The target is a YARHG domain-containing protein from an unclassified Clostridium.

Target sequence: MIFGLLYHQKSSDTYLSKEQIQSLNNYQLGIARNEIYARHGYIFKVEQFRKYFESQSWYVPKYSNQSSISLNSIEEYNIKLIKDEEDRRGIQW

Starting nanobody, numbered sequentially rather than by an antibody scheme: QVQLVESGGGLVQVGGSLRLSCVVSGSTGSFRFMGWYRQAPGKRREMVADILKSGKAFYAGSVKGRFTISRDNAKKTSYLQMNNVKPEDTGVYYCRLMSLDDYWGQGTQVTVSS

Computed backbone of the complex, before any changes:
């Protein structure tokens, strides 16, 4: 649970702040961004994320192609915000 | 396979203008945000501008008021209008298609001369 569903539904229905994003460690950042896709059923290619989300009781795998996933405007903003922080830290997954 | 092709780079005088274009091929509407990033010699690649599918744009502080990002979703193209360029704008400009995965163009050189 410490690295589980960090933002729950909030990253789908509420704009995150830079402060919230900056408080996360590197692993938590990756989980936070990818859980948005996981809530839509994305099947991850990166083993680290695939194993993580497959271990989550709420996760229902559905799509192997991210183009099948429709994100709302809040989700798109939050993904960009998290990605900006990953870039700032030099994280590559 | 997604490919990004930049064009419009080159030599421009201080105070001049330049317009960069990036055409996406191979992907059919899966790109969620597009952006322009730049890298000067000896520096890290930095964000210049990002634009969401909605048209909402974000800018680095150093380019606000001088650069404008736009996108044409039907043409799968993003544009970076660079006005009032400064020597610090010199660098290789990369188009970025941001989604779950990152896609980058090969880069186009912009050189600002006095």
């Amino acid at each position: 649970m410490i690295f589980g569903l960090l933002y729950h539904q909030k990253s789908s229905d509420t704009y995150l702040s830079k402060e919230q994003i900056q408080s996360l460690n590197n692993y938590q950042l990756g989980i936070a961004r990818n859980e948005i896709y996981a809530r839509h059923g994305y099947i991850f290619k990166v083993e680290q994320f695939r194993k993580y989300f497959e271990s989550q009781s709420w996760y229902v795998p559905k799509y192997s192609n991210q183009s099948s996933i429709s994100l709302n405007s809040i989700e798109e903003y939050n993904i960009k915000l998290i990605k900006d922080e990953e870039d700032r830290r030099g994280i590559q997954w | 396979q997604v490919q990004l092709v930049e064009s419009g780079g080159g030599l421009v005088q201080v105070g001049g203008s330049l317009r960069l274009s990036c055409v996406v091929s191979g992907s059919t509407g899966s790109f969620r945000f597009m952006g322009w990033y730049r890298q000067a010699p000896g520096k890290r690649r930095e964000m210049v501008a990002d634009i969401l599918k909605s048209g909402k744009a974000f800018y680095a502080g150093s380019v606000k008021g001088r650069f404008t990002i736009s996108r044409d979703n039907a043409k799968k193209t993003s544009y970076l209008q660079m006005n009032n360029v400064k020597p610090e704008d010199t660098g290789v400009y990369y188009c970025r298609l941001m989604s779950l995965d990152d896609y980058w163009g090969q880069g186009t050189q912009v050189t600002v001369s006095s």

All structures and binding outcomes described here are computed, not measured.

## Trial 1

What do S30K, D50Y and F58K do together? In the binder, CDR1's Ser30 rests on target Ser67, while in CDR2, Asp50 forms a salt bridge with target Lys80 and Phe58 lies against target Tyr77 and Lys80.

The variant ranks far lower than the starting design, which remains the template, the best design so far. No reliable binding pose emerges. Removing an acid and adding a lysine near target Lys80 may be unfavorable, but the mutations cannot be judged separately.

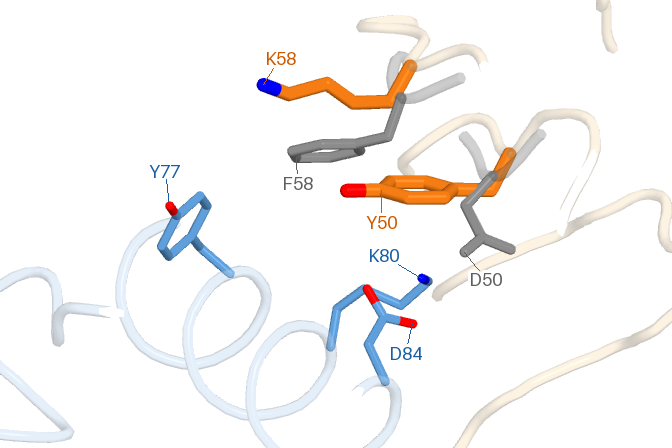
D50Y and F58K, with old side chains in gray, new ones in orange, and target Tyr77, Lys80 and Asp84 in blue. Here and below, any dashes link polar atoms that lie close in one sampled model; a bond that most other predictions lack is treated as absent in the text.

## Trial 2

How about D50E and F58L at the same CDR2 positions, together with R32Y? Arg32, in CDR1, hydrogen-bonds to the backbone of target Gln66 and Ile69 and touches Leu71.

This is a poorer predicted binder. Glu50 keeps the salt bridge, but Tyr32 and Leu58 find no lasting partners, and the pose shifts, bringing binder Phe31 onto target Leu71 and Glu76. Losing either the arginine's bonds or the ring's packing could explain the drop.

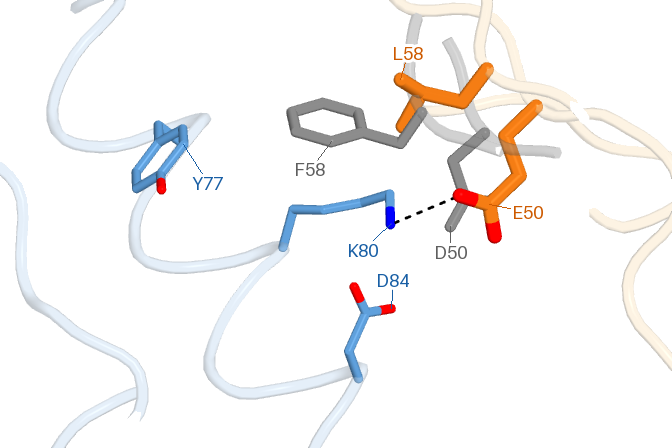
D50E and F58L beside target Tyr77, Lys80 and Asp84.

## Trial 3

What follows from F33I, at a CDR1 position whose ring lies against target Glu76 and Ile79?

The mutation is predicted to improve binding and enters the template. Ile33 meets target Lys80, while binder Lys56 leaves target Tyr77. A smaller, branched hydrophobic side chain may fit this helix more comfortably than a ring.

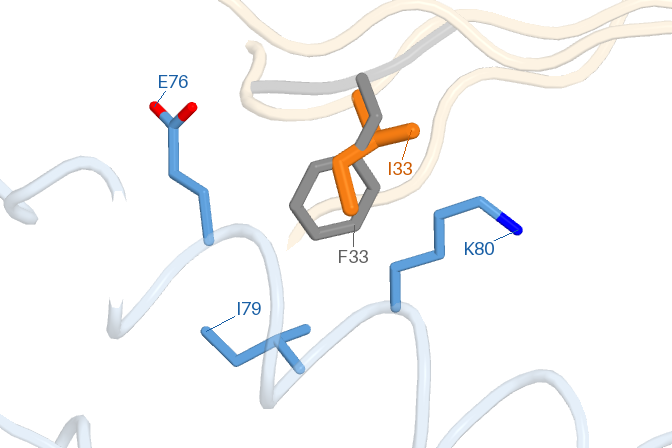
F33I with target Glu76, Ile79 and Lys80.

## Trial 4

How does CDR2 respond to L52F, K53P and F58S? Leu52 touches target Glu76, Tyr77 and Lys80, Phe58 shares the last two, and the backbone of Lys53 hydrogen-bonds to target Glu76.

The combination ranks lower. Phe52 keeps the leucine's partners, but Ser58 loses contact, and Pro53 touches target Glu76 without bonding. Proline has no backbone hydrogen to donate and serine offers little packing surface, so either could contribute.

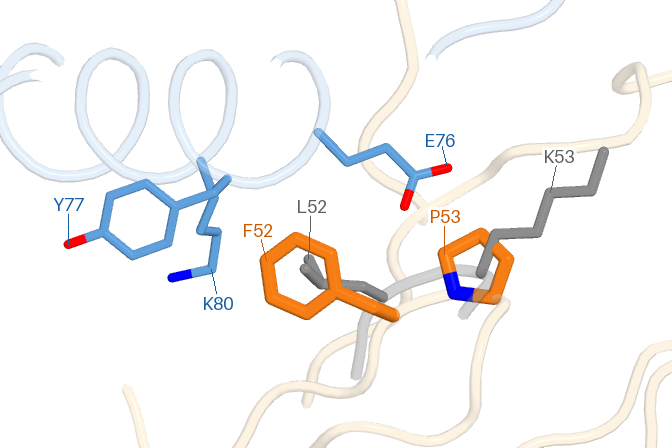
L52F and K53P near target Glu76, Tyr77 and Lys80.

## Trial 5

What comes of D50G, K53Y and L100Y? Binder Asp50 and Lys53 engage target Lys80 and Glu76, respectively. Leu100, in CDR3, nestles against target Tyr37, Tyr42 and Gln66, with backbone hydrogen bonds to Arg33, Tyr37 and Gln66.

The set is predicted to impair binding severely, and no dependable pose is found. The missing acid or crowding by a tyrosine may be responsible.

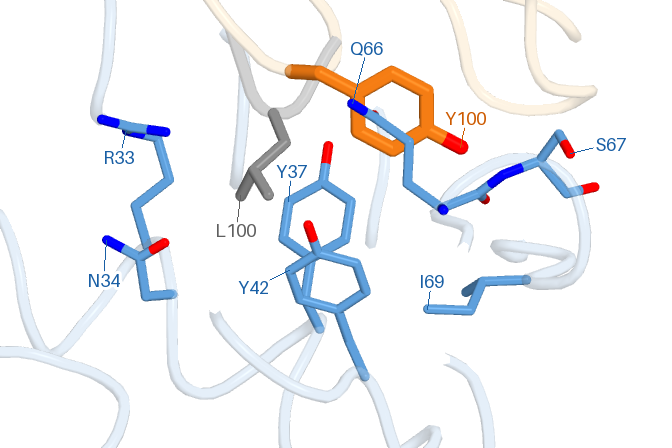
L100Y laid onto the template's pose, near target Arg33, Tyr37, Tyr42 and Gln66.

## Trial 6

Does S54R matter, at a CDR2 serine that only grazes target Glu76?

The ranking is about the same, so the template keeps serine. Arg54 does form a salt bridge with that glutamate, but the cost of shedding water and restraining a long side chain may cancel the gain.

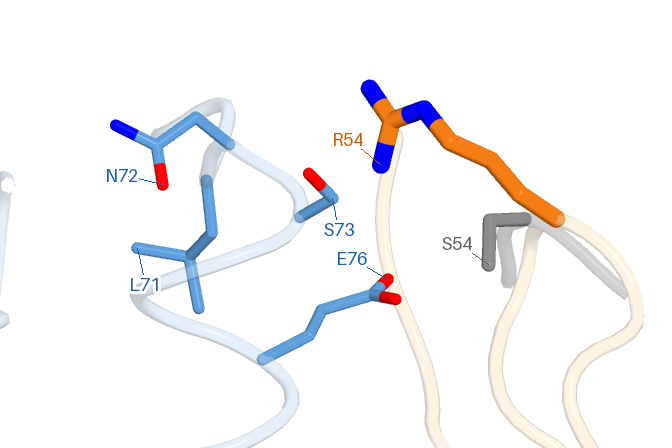
S54R with target Leu71, Asn72, Ser73 and Glu76.

## Trial 7

What does L52K do in CDR2, where the leucine lies across target Glu76, Tyr77 and Lys80?

It makes a much poorer predicted binder, with no trustworthy pose. Although a target glutamate is nearby, this spot probably needs nonpolar packing, and target Lys80 may repel the new charge.

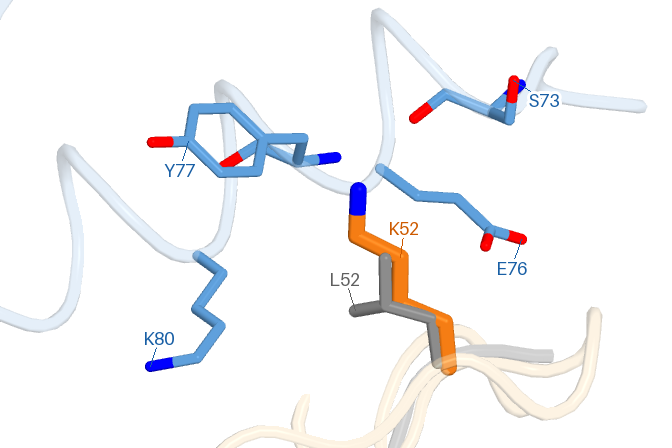
L52K laid onto the template's pose, beside target Glu76, Tyr77 and Lys80.

## Trial 8

What is the effect of R32N? In the current template, this CDR1 arginine only brushes target Gln66 and Glu76.

Predicted binding is essentially unchanged, and arginine stays. Asn32 hydrogen-bonds to target Tyr37 and binder Ser54 to target Glu76, but binder Leu100 loses its backbone bonds to target Arg33 and Tyr37. The gains and losses may balance.

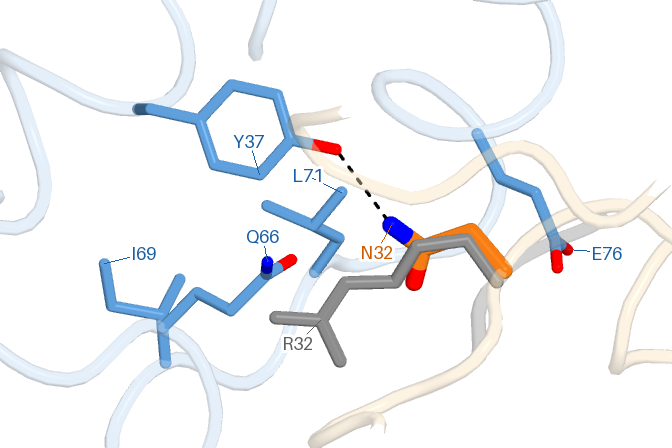
R32N among target Tyr37, Gln66, Ile69, Leu71 and Glu76.

## Trial 9

How does L52Q fare, replacing the CDR2 leucine against target Glu76, Tyr77 and Lys80 with a neutral amide?

It ranks far lower, and the binder cannot be placed reliably. Since glutamine and lysine both do this, lost hydrophobic packing is a likelier explanation than charge alone.

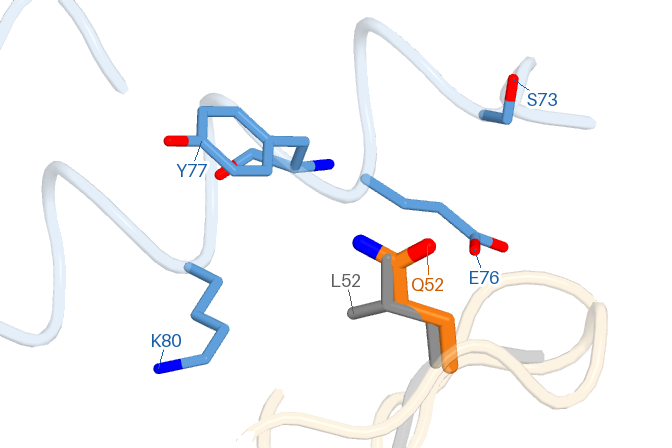
L52Q laid onto the template's pose, with target Glu76, Tyr77 and Lys80.

## Trial 10

What if L52F accompanies L100K and D102M in CDR3? Binder Leu52 sits on the helix around target Tyr77, and Leu100 against target Tyr37, Tyr42 and Gln66. Binder Asp102 forms a salt bridge with target Lys83, close to Asp87.

Together they are predicted to impair binding greatly, leaving no credible pose. A charge against the target's tyrosines and the removal of a salt bridge are both plausible causes, though neither is isolated.

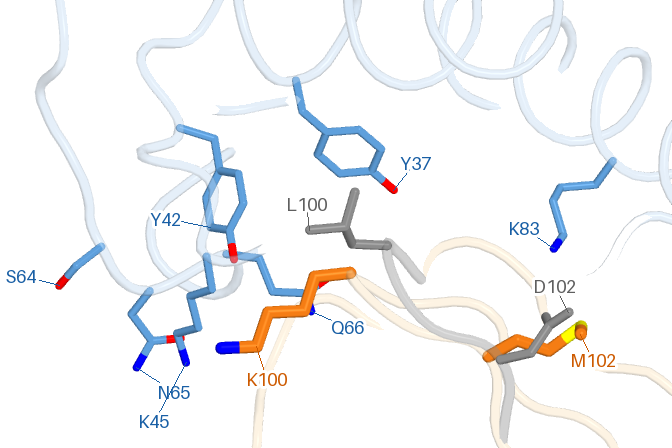
L100K and D102M laid onto the template's pose, near target Tyr37, Tyr42, Gln66 and Lys83.

## Trial 11

What happens with S30N, where the CDR1 serine rests on target Ser67?

The variant ranks about level with the template and is not adopted. Asn30 only skims target Ser67 and Ile69, so it seems to trade one minor contact for another.

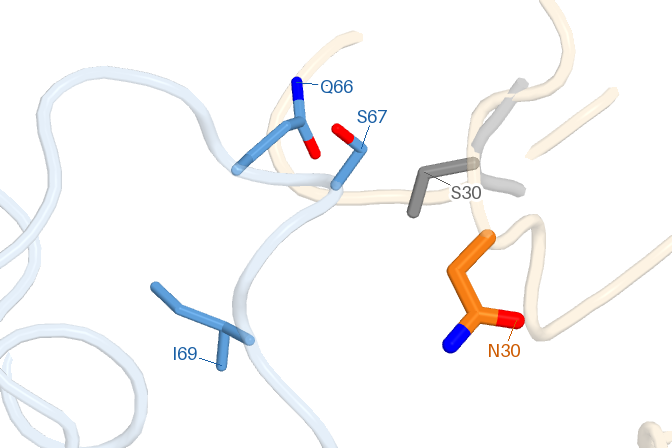
S30N beside target Gln66, Ser67 and Ile69.

## Trial 12

Where do S30K, D50S and L52Y lead? Binder Ser30 touches target Ser67, Asp50 pairs with target Lys80, and Leu52 covers target Glu76, Tyr77 and Lys80.

They give a far poorer predicted binder. Lys30 has no stable partner, Ser50 touches target Lys80 without a salt bridge, and Tyr52 keeps the leucine's contacts. Binder Lys53 also loses its backbone bond to target Glu76. The lost polar interactions may account for the decline.

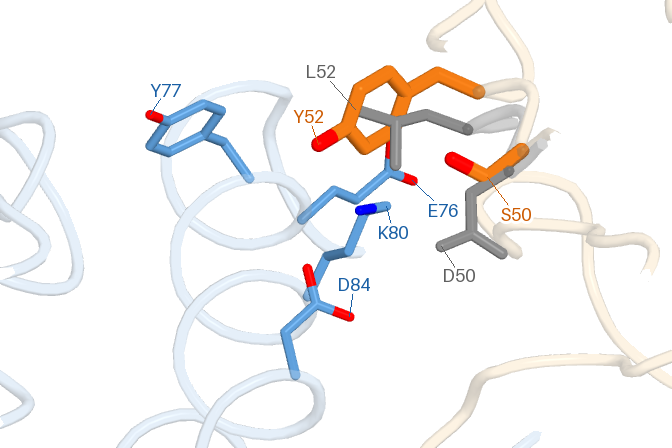
L52Y and D50S with target Glu76, Tyr77, Lys80 and Asp84.

## Trial 13

What about T28G, at a CDR1 threonine with no consistent target contact?

This design ranks higher and becomes the template, carrying F33I and T28G. Gly28 makes only glancing contact with target Asn65 and Gln66, too little to explain the gain. Glycine may let the loop bend or approach more closely.

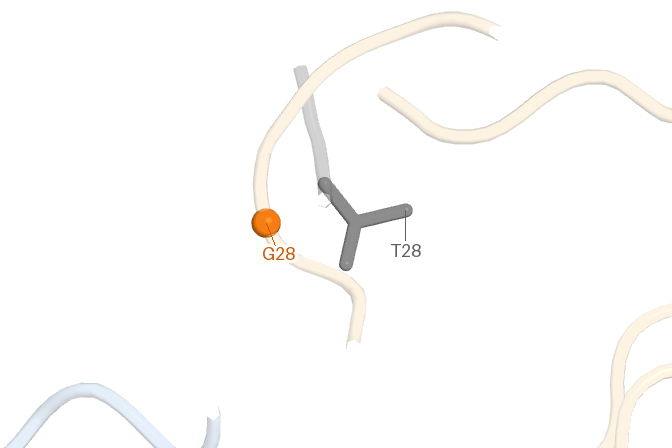
T28G, with no target residue near enough to draw.

## Trial 14

How do S30N, F58Q and L100P act across the three loops? Binder Ser30 now touches target Gln66, and Phe58 lies on target Tyr77 and Lys80. Binder Leu100 contacts target Tyr37, Tyr42 and Gln66, bonding to the last through its backbone.

The ranking hardly moves, and the template stands. Asn30 makes a backbone hydrogen bond to target Gln66, while Pro100 keeps the leucine's packing and bonds to target Arg33 instead. Binder Ser99 gains bonds to target Arg33 and Tyr37, and the binder's own framework Tyr37 bonds to target Asp87. Looser CDR2 contacts may offset these gains: Gln58 merely grazes target Lys80 and Asp84, Leu52 leaves target Tyr77, and Lys53 loses its bond to target Glu76.

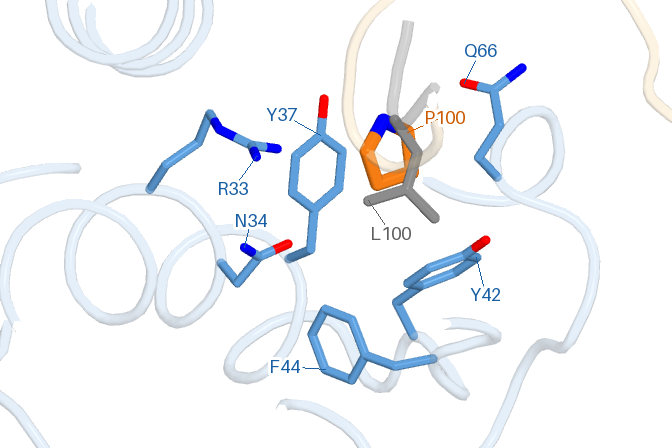
L100P among target Arg33, Tyr37, Tyr42 and Gln66.

## Trial 15

What does G28V change, where the CDR1 glycine lightly touches target Asn65 and Gln66?

Valine is predicted to impair binding. It holds no contact with the target, just like the original threonine. Both branch next to the backbone, which may restrict a loop shape that glycine allows.

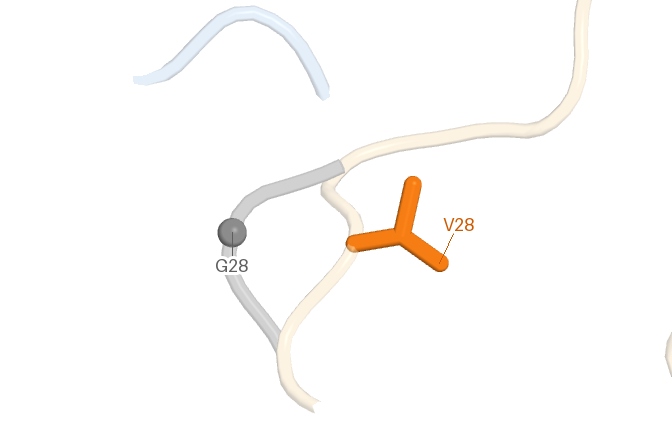
G28V, with no target residue within drawing range.

## Trial 16

What is the result of G29I, S99N and L100A? Gly29, in CDR1, brushes target Gln66 and Ser67. In CDR3, Ser99 and the Leu100 backbone hydrogen-bond to target Gln66, and the leucine lies against target Tyr37, Tyr42 and Gln66.

The result is a better predicted binder, and all three mutations join the template. Ile29 still touches only lightly. Asn99 rests on target Gln66 and makes a backbone bond to target Tyr37. Ala100 keeps both tyrosine contacts, with backbone bonds to target Arg33 and Gln66. Binder Gly28 gains a backbone-to-backbone bond with target Gln66, and Asp102 adds packing against target Lys83. The loops may be settling closer, but no single mutation can take the credit.

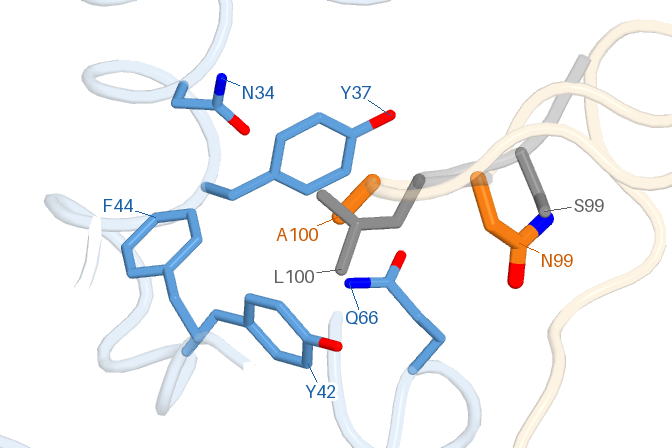
L100A and S99N near target Tyr37, Tyr42 and Gln66.

## Trial 17

How does S30N behave on this template, whose CDR1 serine just skims target Gln66 and Ser67?

Here it ranks lower. Asn30 hydrogen-bonds to the backbone of target Gln66 and Ile69, and binder Ala100 gains a backbone bond to target Tyr37, so the contacts do not explain the decline. A mutation that is neutral on one template can be costly on another.

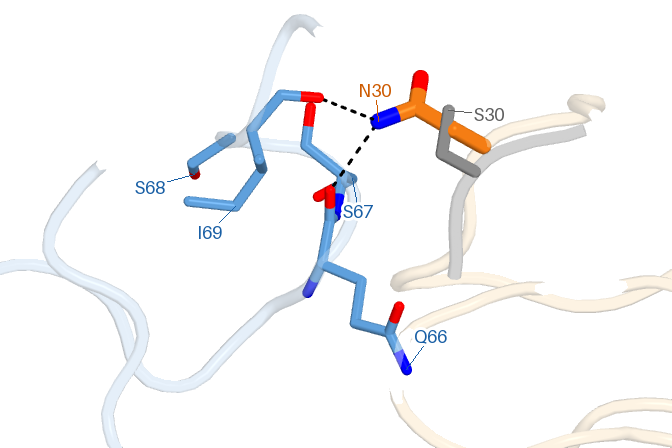
S30N with target Gln66, Ser67, Ser68 and Ile69.

## Trial 18

What does M98F do in CDR3, where the methionine leans on target Lys83?

It yields a poorer predicted binder. Phe98 reaches target Arg33 and Ile79 as well as Lys83, which also gains contacts from binder Tyr37, Asp50 and Arg96. However, binder Ile33 leaves target Glu76, and hydrogen bonds vanish from binder Arg44 to target Asp87 and from binder Ala100 to target Arg33. The rigid ring may unsettle its neighbors.

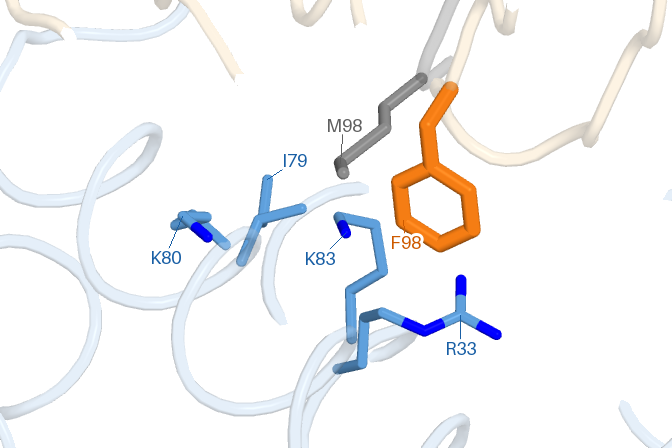
M98F beside target Arg33, Ile79, Lys80 and Lys83.

## Trial 19

How do G28S, D101E and D102I fare? Gly28, in CDR1, shares a backbone bond with target Gln66. In CDR3, Asp101 grazes target Tyr42, Lys45 and Val46, and Asp102 forms a salt bridge with target Lys83.

The variant ranks far lower. Glu101 gains hydrogen bonds to target Tyr42 and Gln66, but Ser28 loses contact and Ile102 touches target Lys83 without pairing with its charge. Binder Arg32 and Arg44 also lose hydrogen bonds, to target Gln66 and Asp87 respectively. These losses probably outweigh what the glutamate adds.

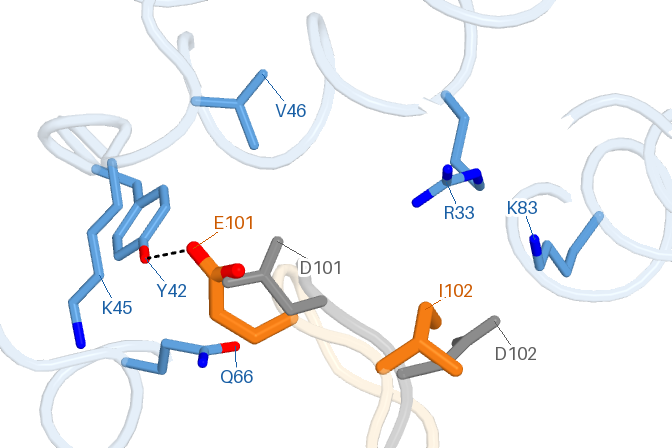
D101E and D102I near target Tyr42, Lys45, Gln66 and Lys83.

## The overall result

Which design ranks highest? It carries T28G, G29I, F33I, S99N and L100A, and is a far better predicted binder than the start, with a confidently modelled interface.

Final sequence: QVQLVESGGGLVQVGGSLRLSCVVSGSGISFRIMGWYRQAPGKRREMVADILKSGKAFYAGSVKGRFTISRDNAKKTSYLQMNNVKPEDTGVYYCRLMNADDYWGQGTQVTVSS

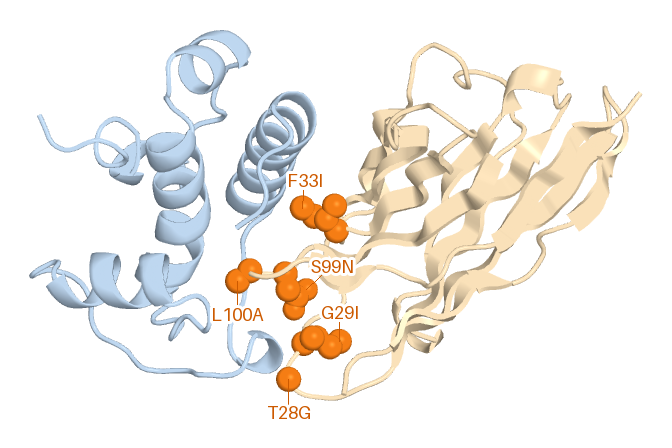
The whole final complex, with the target pale blue, the binder pale orange and side chains that differ from the start as orange spheres.

## What this target wants

What do the predictions favor? Along the target helix bearing Glu76, Tyr77, Ile79 and Lys80, they favor hydrophobic binder residues: isoleucine over phenylalanine at 33, leucine at 52, and probably Phe58. Beside target Lys83, flexible Met98 is preferred to phenylalanine. Complementary charges surround this patch, with binder Asp50, Asp102 and Arg96 meeting target Lys80, Lys83 and Asp87, respectively, although none is tested alone.

Around target Gln66, Tyr37 and Tyr42, the predictions favor a close backbone approach, with glycine at binder position 28 and, as a group, Ile29, Asn99 and a small Ala100.

They argue against lysine or glutamine at binder position 52, branched side chains at 28 and, less certainly, tyrosine or lysine at 100 or removal of the acids at 50 and 102. An extra hydrogen bond or salt bridge does not by itself ensure better predicted binding.